This site on a LysR family transcriptional regulator from Microbacterium poses a problem of mixed chemistry. Its helices and loops set nonpolar side chains among serines, arginines and backbone polar groups, so a binder has to cover greasy surface while leaving the polar atoms with partners. All structures and outcomes here are computed rather than measured, with each predicted complex judged at its interface.

Target sequence: MPITLSTLQTFVAVVEHGSVIGASRACGYSPAAVSRQMSSLSLSLGVTLFVPQGRSIRPSEKALLLAARARVLLQEAESFDAYARALPGRLDDEGR

Starting design, a 78-residue minibinder: SEENKRAALEMQVIIIQYWMKEQAEEGGDIKEVEKNIPEFLAFLEEIAKNDPELQKAVEGIKQILKEFLEALKEMQED

This is the structural model for those sequences.
Amino acid sequence: MPITLSTLQTFVAVVEHGSVIGASRACGYSPAAVSRQMSSLSLSLGVTLFVPQGRSIRPSEKALLLAARARVLLQEAESFDAYARALPGRLDDEGR
Amino acid sequence: SEENKRAALEMQVIIIQYWMKEQAEEGGDIKEVEKNIPEFLAFLEEIAKNDPELQKAVEGIKQILKEFLEALKEMQED
Repeated sequence: MPITLSTLQTFVAVVEHGSVIGASRACGYSPAAVSRQMSSLSLSLGVTLFVPQGRSIRPSEKALLLAARARVLLQEAESFDAYARALPGRLDDEGR
Repeated sequence: SEENKRAALEMQVIIIQYWMKEQAEEGGDIKEVEKNIPEFLAFLEEIAKNDPELQKAVEGIKQILKEFLEALKEMQED
């Protein structure tokens, strides 16, 4: 099952906020959808991603390593988008 | 694997527990809670598919979520 950029974006948001509700607000998905994405990612990779910590959840050590890699992938996706949008805009020039 | 399914279910239980706590503390919207509960349960039931021990655990979680929703409704009636 392929891992999607949106799942990686949500995963990084959970790591950064320490909460599914915080990630939900940042990403615009419901808390249940965020939770499903996290469990699907965990099952796909065979890695426990989050554990309890007092008032919040915290990433496991493997989740921290994966989040660092996920941030790199997300930055490259943003760079691709920026590159594509910066191409000479023949559609924009012609479509007006 | 079966070990990965147990770990995923345990992670879901933790997430749901913290979600419920945050809803109660923030005065969560009943309509949002009602919308999210079936979504949580559908995924839990998928994880527990073909595993009677996990199915039993999911039934316990379902009861907890039902009681949580009832408690939220009572708090907001008053």

The binder meets the target with two helices. Helix 1 runs from target L43, past M38 and F50, to I21 and R25, while helix 2 lies along the target stretch from S30 to S39. Replacements are always in the binder, and each is made on the working design, the best so far.

## Design 1: E39W+F40Y

In helix 2, binder E39 hydrogen-bonds to target S30 and touches A32, while binder F40 rests on target P31, A32 and S35. Replacing both with E39W+F40Y ranks worse, and the starting design stays. No reliable bound pose emerges. Added bulk may crowd this stretch of the target, but the two effects cannot be separated.

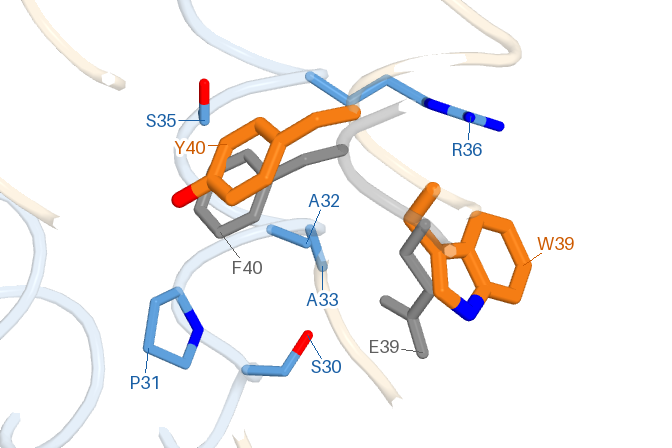
E39W+F40Y near target S30, P31, A32 and S35, with old side chains in gray, new ones in orange and target residues in blue. Here and below, any dashes link polar atoms that lie close in one sampled model; the text follows the consensus of the predictions, so the two can differ.

## Design 2: E22K

E22K reverses the charge of a helix 1 residue that lies against target I21. The result is a predicted loss and is dropped. The complex is too uncertain to read contacts from, though a lysine could plausibly be unwelcome near the positive charge of target R25.

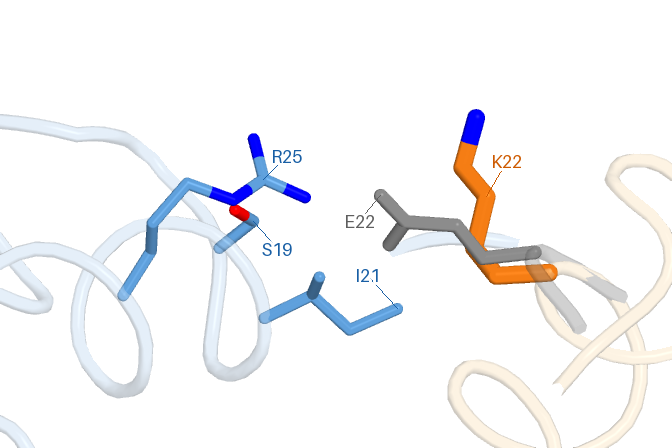
E22K beside target S19, I21 and R25.

## Design 3: Q12A

Binder Q12, in helix 1, packs against target S35 and S39 and hydrogen-bonds to both, including the S35 backbone. Q12A is far superior by the score and becomes the working design.

The backbones of binder A12 and A8 now hydrogen-bond to target S39. Binder I15 reaches target M38, and binder Y18 gains a bond to the target Q53 backbone while leaving R55. The glutamine probably held the helices apart, so that trimming it lets helix 1 settle closer. A side chain can make hydrogen bonds and still be in the way.

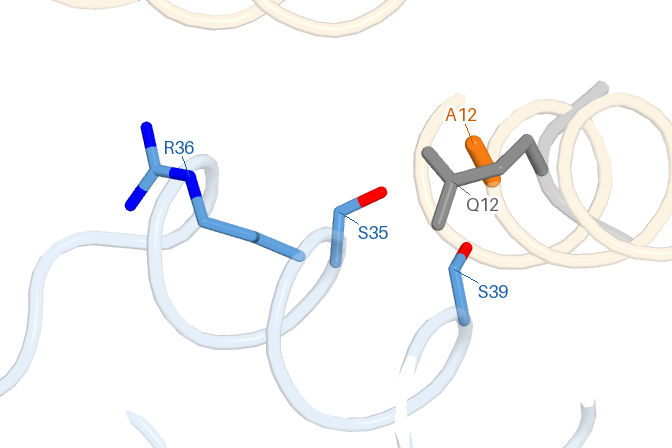
Q12A facing target S35, R36 and S39.

## Design 4: M11Q

Binder M11 sits in a pocket lined by target M38, S39, S42, T48, L49 and F50. M11Q, which puts an amide there, is predicted to impair binding and is not kept.

The glutamine hydrogen-bonds to target S42 and the backbone of L49 and F50, but no longer packs on T48 or L49. Binder K21 also loses its bond to the target R55 backbone. The new polar contacts apparently fail to repay the cost of stripping water from an amide and losing methionine's nonpolar fit.

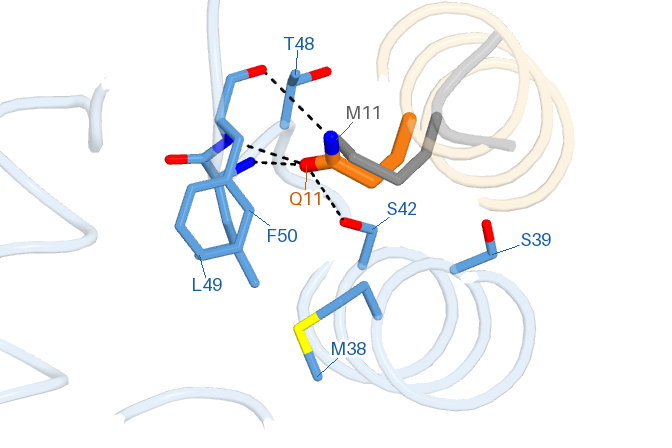
M11Q among target M38, S39, S42, T48, L49 and F50.

## Design 5: F40Y

F40Y alone adds a hydroxyl to the binder ring that covers target P31, A32 and S35. It ranks far worse, leaving the working design unchanged.

The tyrosine shifts onto target S35 and R36 and hydrogen-bonds to S39, which loses its bonds to the binder backbone at A8 and A12. The hydroxyl likely competes for that serine, disturbing helix 1 while drawing the ring off target P31 and A32.

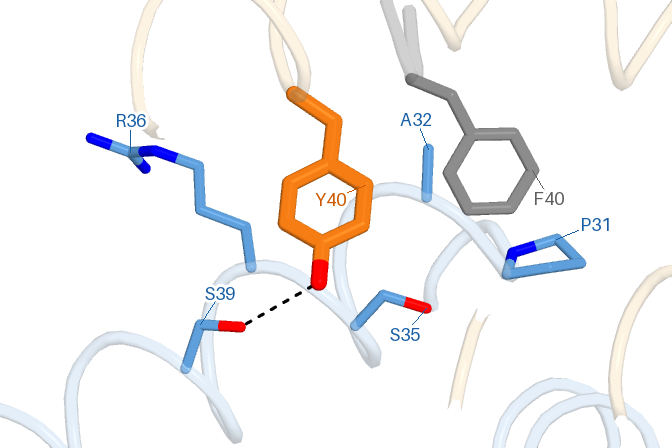
F40Y with target P31, A32, S35, R36 and S39.

## Design 6: E22Q

In the working design, binder E22 packs along target S19, V20 and I21, hydrogen-bonding to S19 and to the backbone of the other two. E22Q keeps the shape and removes the charge. It is expected to reduce affinity sharply and is discarded.

Only packing on target I21 remains at this position. Target V20 and I21 begin a helix, where backbone NH groups are typically free, and a carboxylate probably caps them far better than a neutral amide can.

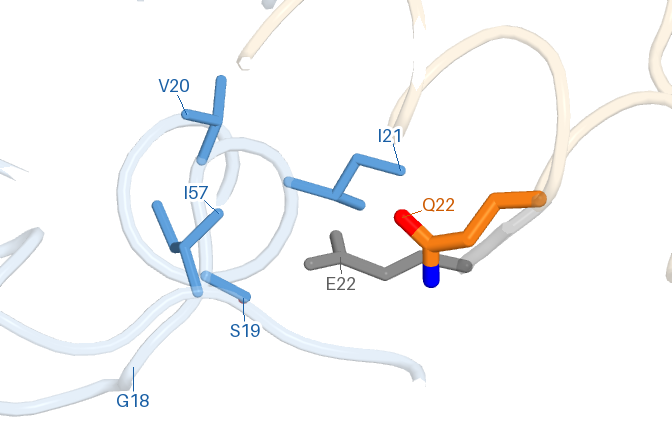
E22Q next to target S19, V20 and I21.

## Design 7: E22W

E22W puts a large aromatic ring in place of the same glutamate, with its bonds to target S19, V20 and I21. The predicted loss is large, so E22 stays.

The tryptophan touches only target I21, and binder Y18 trades its bonds to the target Q53 and G54 backbone for one to S19. Extra nonpolar surface seems a poor substitute for the charged cap.

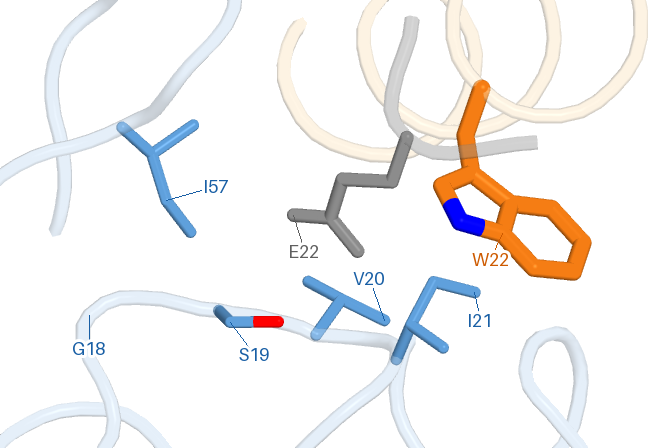
E22W alongside target S19, V20, I21 and I57.

## Design 8: Q23Y

Binder Q23 leans on target I21, and Q23Y makes it aromatic. This design is far inferior by the score and is set aside. Its placement on the target is uncertain, so contacts offer no explanation, although the ring may simply lack room.

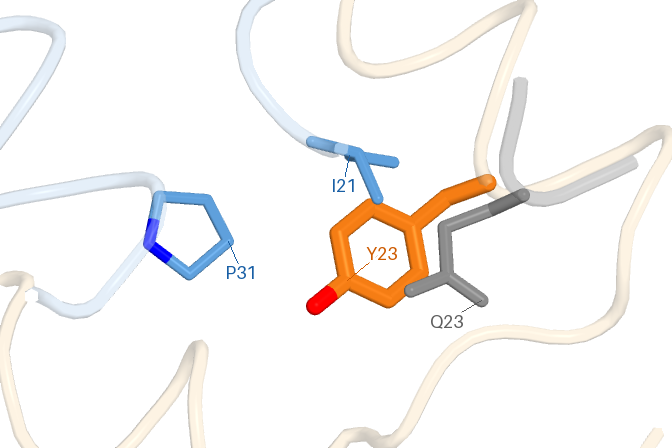
Q23Y near target I21 and P31.

## Design 9: M11H

M11H places an imidazole where binder methionine fills the pocket around target M38, L49 and F50. It ranks much worse and is not carried forward. No trustworthy pose is predicted. As with glutamine, polarity is a likely liability here, and a rigid ring may also follow the pocket's shape poorly.

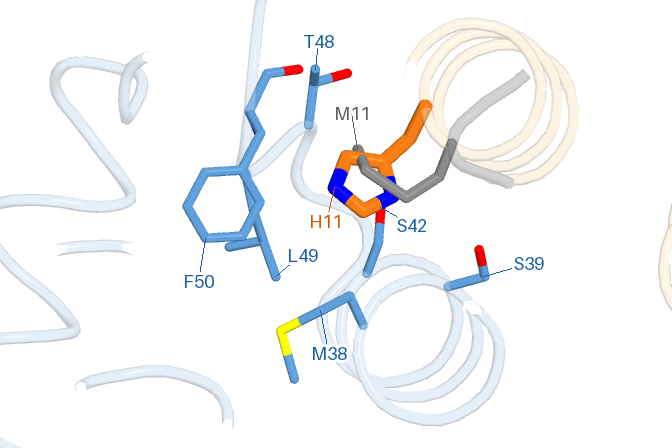
M11H with target M38, S42, T48, L49 and F50.

## Design 10: N36D+F40M

In helix 2, binder N36 touches target P31, and binder F40 covers target P31, A32 and S35. Together, N36D+F40M give a predicted gain, and both enter the working design.

The aspartate touches target A32 as well as P31, while the methionine keeps the phenylalanine's partners. Binder E10 picks up target T48 and binder I14 picks up target I57, though binder E39 loses its bond to target S30. A flexible nonpolar chain may let the helices seat more comfortably, but neither replacement is tested alone, so neither can claim the credit.

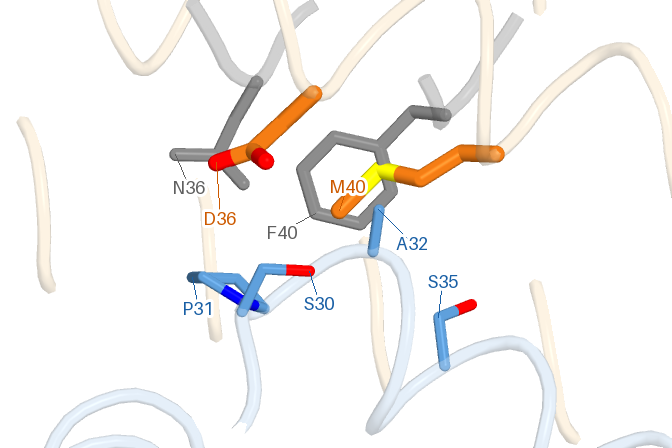
N36D+F40M against target S30, P31, A32 and S35.

## Design 11: E10L+K21A

Binder E10 rests on target T48, and binder K21 hydrogen-bonds to the target R55 backbone. E10L+K21A, which removes both charges, is predicted to impair binding severely. Neither replacement is retained.

The leucine still touches target T48, but the alanine makes no stable contact, and binder I14 comes away from target F50, P52 and I57. Losing the lysine's tether may loosen the hold on this loop, though the leucine could also contribute.

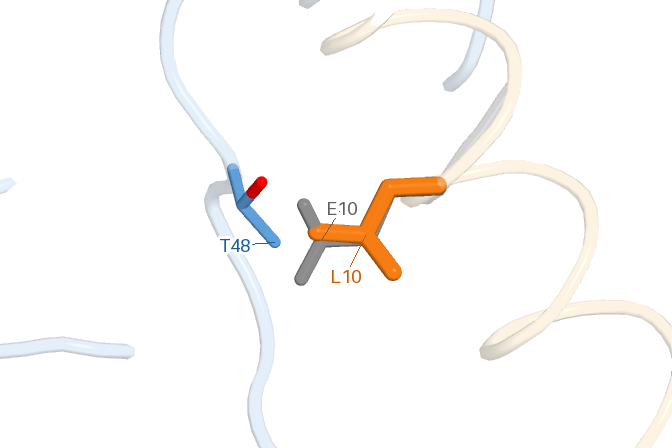
E10L beside target T48.

## Design 12: M11Q

M11Q returns, now on the working design that carries D36 and M40, where binder M11 still spans the pocket from target M38 to F50. This time the predicted loss is large, and methionine stays.

The glutamine again bonds to target S42 and the L49 and F50 backbone, while giving up packing on S39 and L49. Binder A8 loses its bond to target S39. Seeing this in both backgrounds strengthens the inference that the pocket prefers a nonpolar occupant.

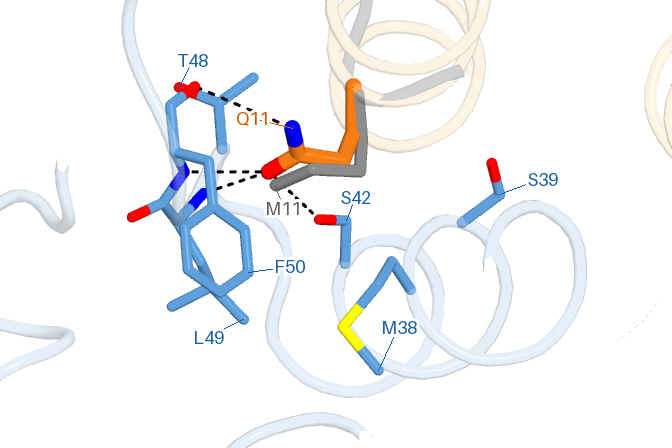
M11Q surrounded by target M38, S39, S42, T48, L49 and F50.

## Design 13: N4R

Near the start of helix 1, binder N4 hydrogen-bonds to the target L43 backbone and packs on L43 and G46. N4R ranks far below the working design and is dropped.

The arginine bonds to the target S44 backbone instead, keeping L43 but leaving G46, and binder E10 loses target T48. A new salt bridge between binder E39 and target R36 does not rescue it. The short asparagine probably fits the end of this target helix more snugly.

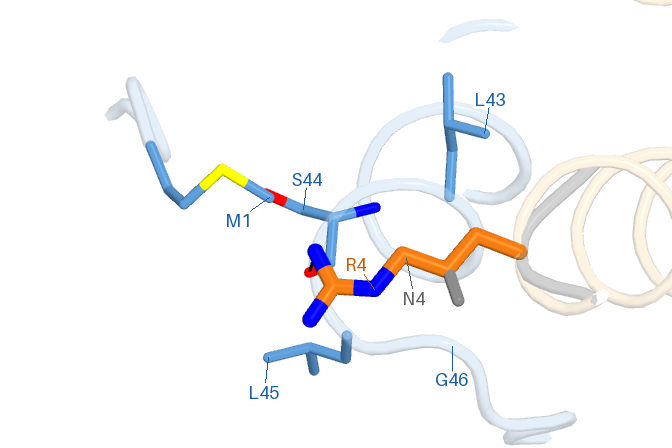
N4R by target L43, S44, L45 and G46.

## Design 14: Y18H+E22R

Binder Y18 packs on target P52, S56 and I57 and bonds to the Q53 and G54 backbone, while binder E22 bonds to target S19, V20 and I21. Y18H+E22R is expected to reduce affinity greatly, and both original residues stay.

The prediction yields no dependable pose. Arginine would be a poor partner for backbone NH groups, in keeping with the other results at binder position 22, but the histidine's share is unknown.

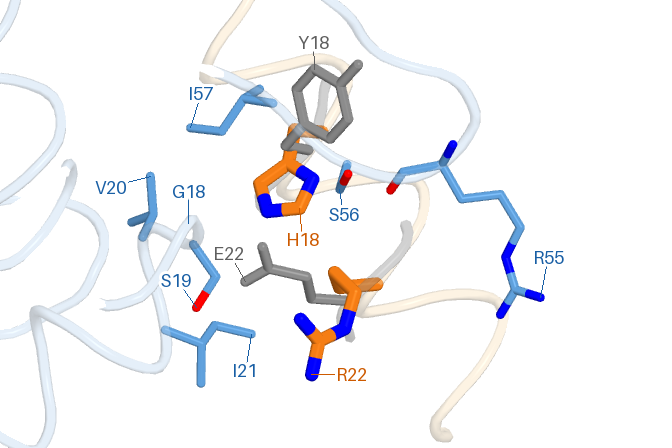
Y18H+E22R near target S19, V20, I21, S56 and I57.

## Design 15: F43N

Binder F43, in helix 2, lies over target R36, S39 and S40. With F43N the design is superior by the score, and it takes over as the working design.

The asparagine keeps contact with target R36 and hydrogen-bonds to S39. A small amide probably suits this polar patch better than a phenyl ring. The contacts explain the gain only partly, since binder A8 loses its bond to target S39, and binder I14 and Y18 lose target I57 and P52, respectively.

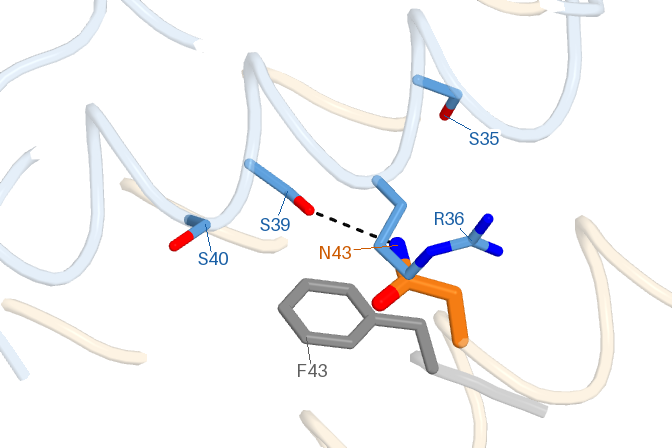
F43N over target S35, R36, S39 and S40.

## Design 16: E10M+I15Q

Binder E10 touches target T48, and binder I15 nestles against target V20, S35 and M38. E10M+I15Q brings a large predicted loss and is left behind. There is no credible pose to inspect. An amide in the mostly nonpolar site at position 15 is a plausible cause, but the methionine cannot be cleared.

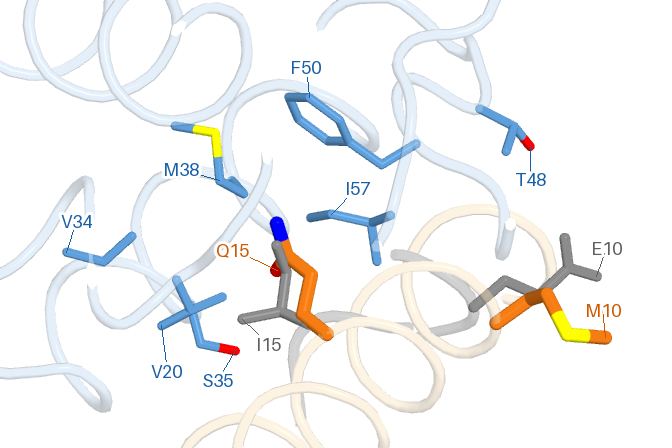
E10M+I15Q with target V20, S35, M38 and T48.

## Design 17: I15F

I15F enlarges the binder side chain that meets target V20, S35 and M38 while keeping it nonpolar. It proves far inferior by the score, and isoleucine remains.

The ring reaches further, adding target V14, V34 and F50. However, binder A7, A8 and E10 lose their packing on target G46, S39 and T48, respectively. The bulk likely levers the start of helix 1 away, so that a fuller pocket costs contact elsewhere.

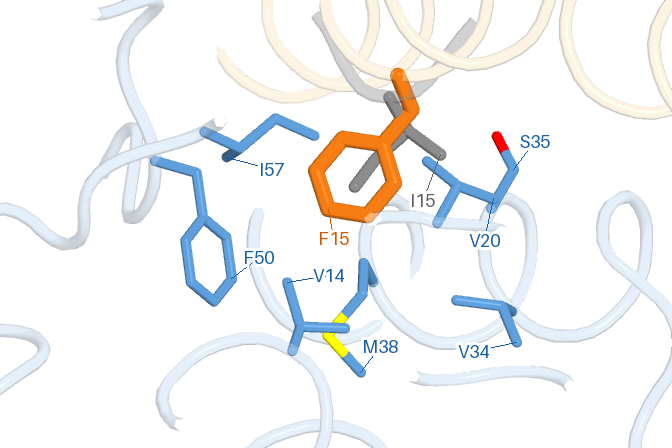
I15F among target V14, V20, V34, S35, M38 and F50.

## What the target wants

The best design overall is design 15, which carries Q12A+N36D+F40M+F43N. It ranks far better than the start, and its interface is predicted with confidence.

Final sequence: SEENKRAALEMAVIIIQYWMKEQAEEGGDIKEVEKDIPEMLANLEEIAKNDPELQKAVEGIKQILKEFLEALKEMQED

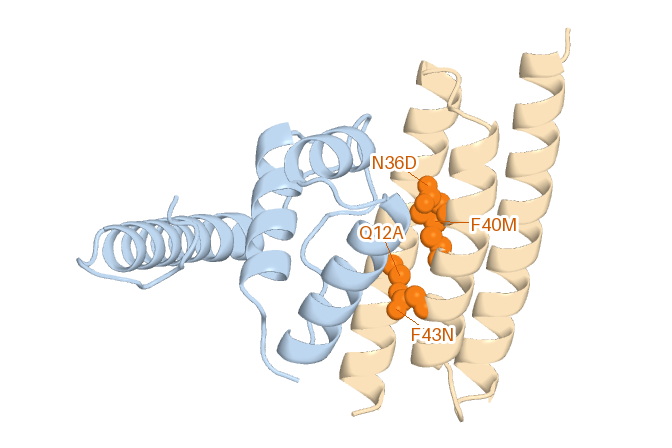
The whole final complex, with the target in pale blue, the binder in pale orange and side chains that differ from the start as orange spheres.

The predictions favor a closely seated helix 1, with a small residue at binder position 12 opposite target S39. They favor flexible, nonpolar M11 in the pocket by target M38 and F50, and medium-sized, nonpolar I15 against target V20. Binder I14 and W19 add nonpolar packing but are never varied.

Around this core, the preferred polar groups meet target backbone: a carboxylate at binder position 22 for target V20 and I21, and a short amide at binder position 4 for target L43. Binder Y18 and K21 hold the target loop from Q53 to R55, though each is changed only in a pair. On helix 2, the predictions favor D36 and M40 together over target P31 and A32, and a small polar residue at binder position 43 by target R36 and S39.

They argue against polar groups at binder position 11, loss of the negative charge at 22, glutamine at 12, arginine at 4, phenylalanine at 15, and tyrosine at 23 or 40. Added contacts at one position seem worthwhile only when the rest of the binder stays seated.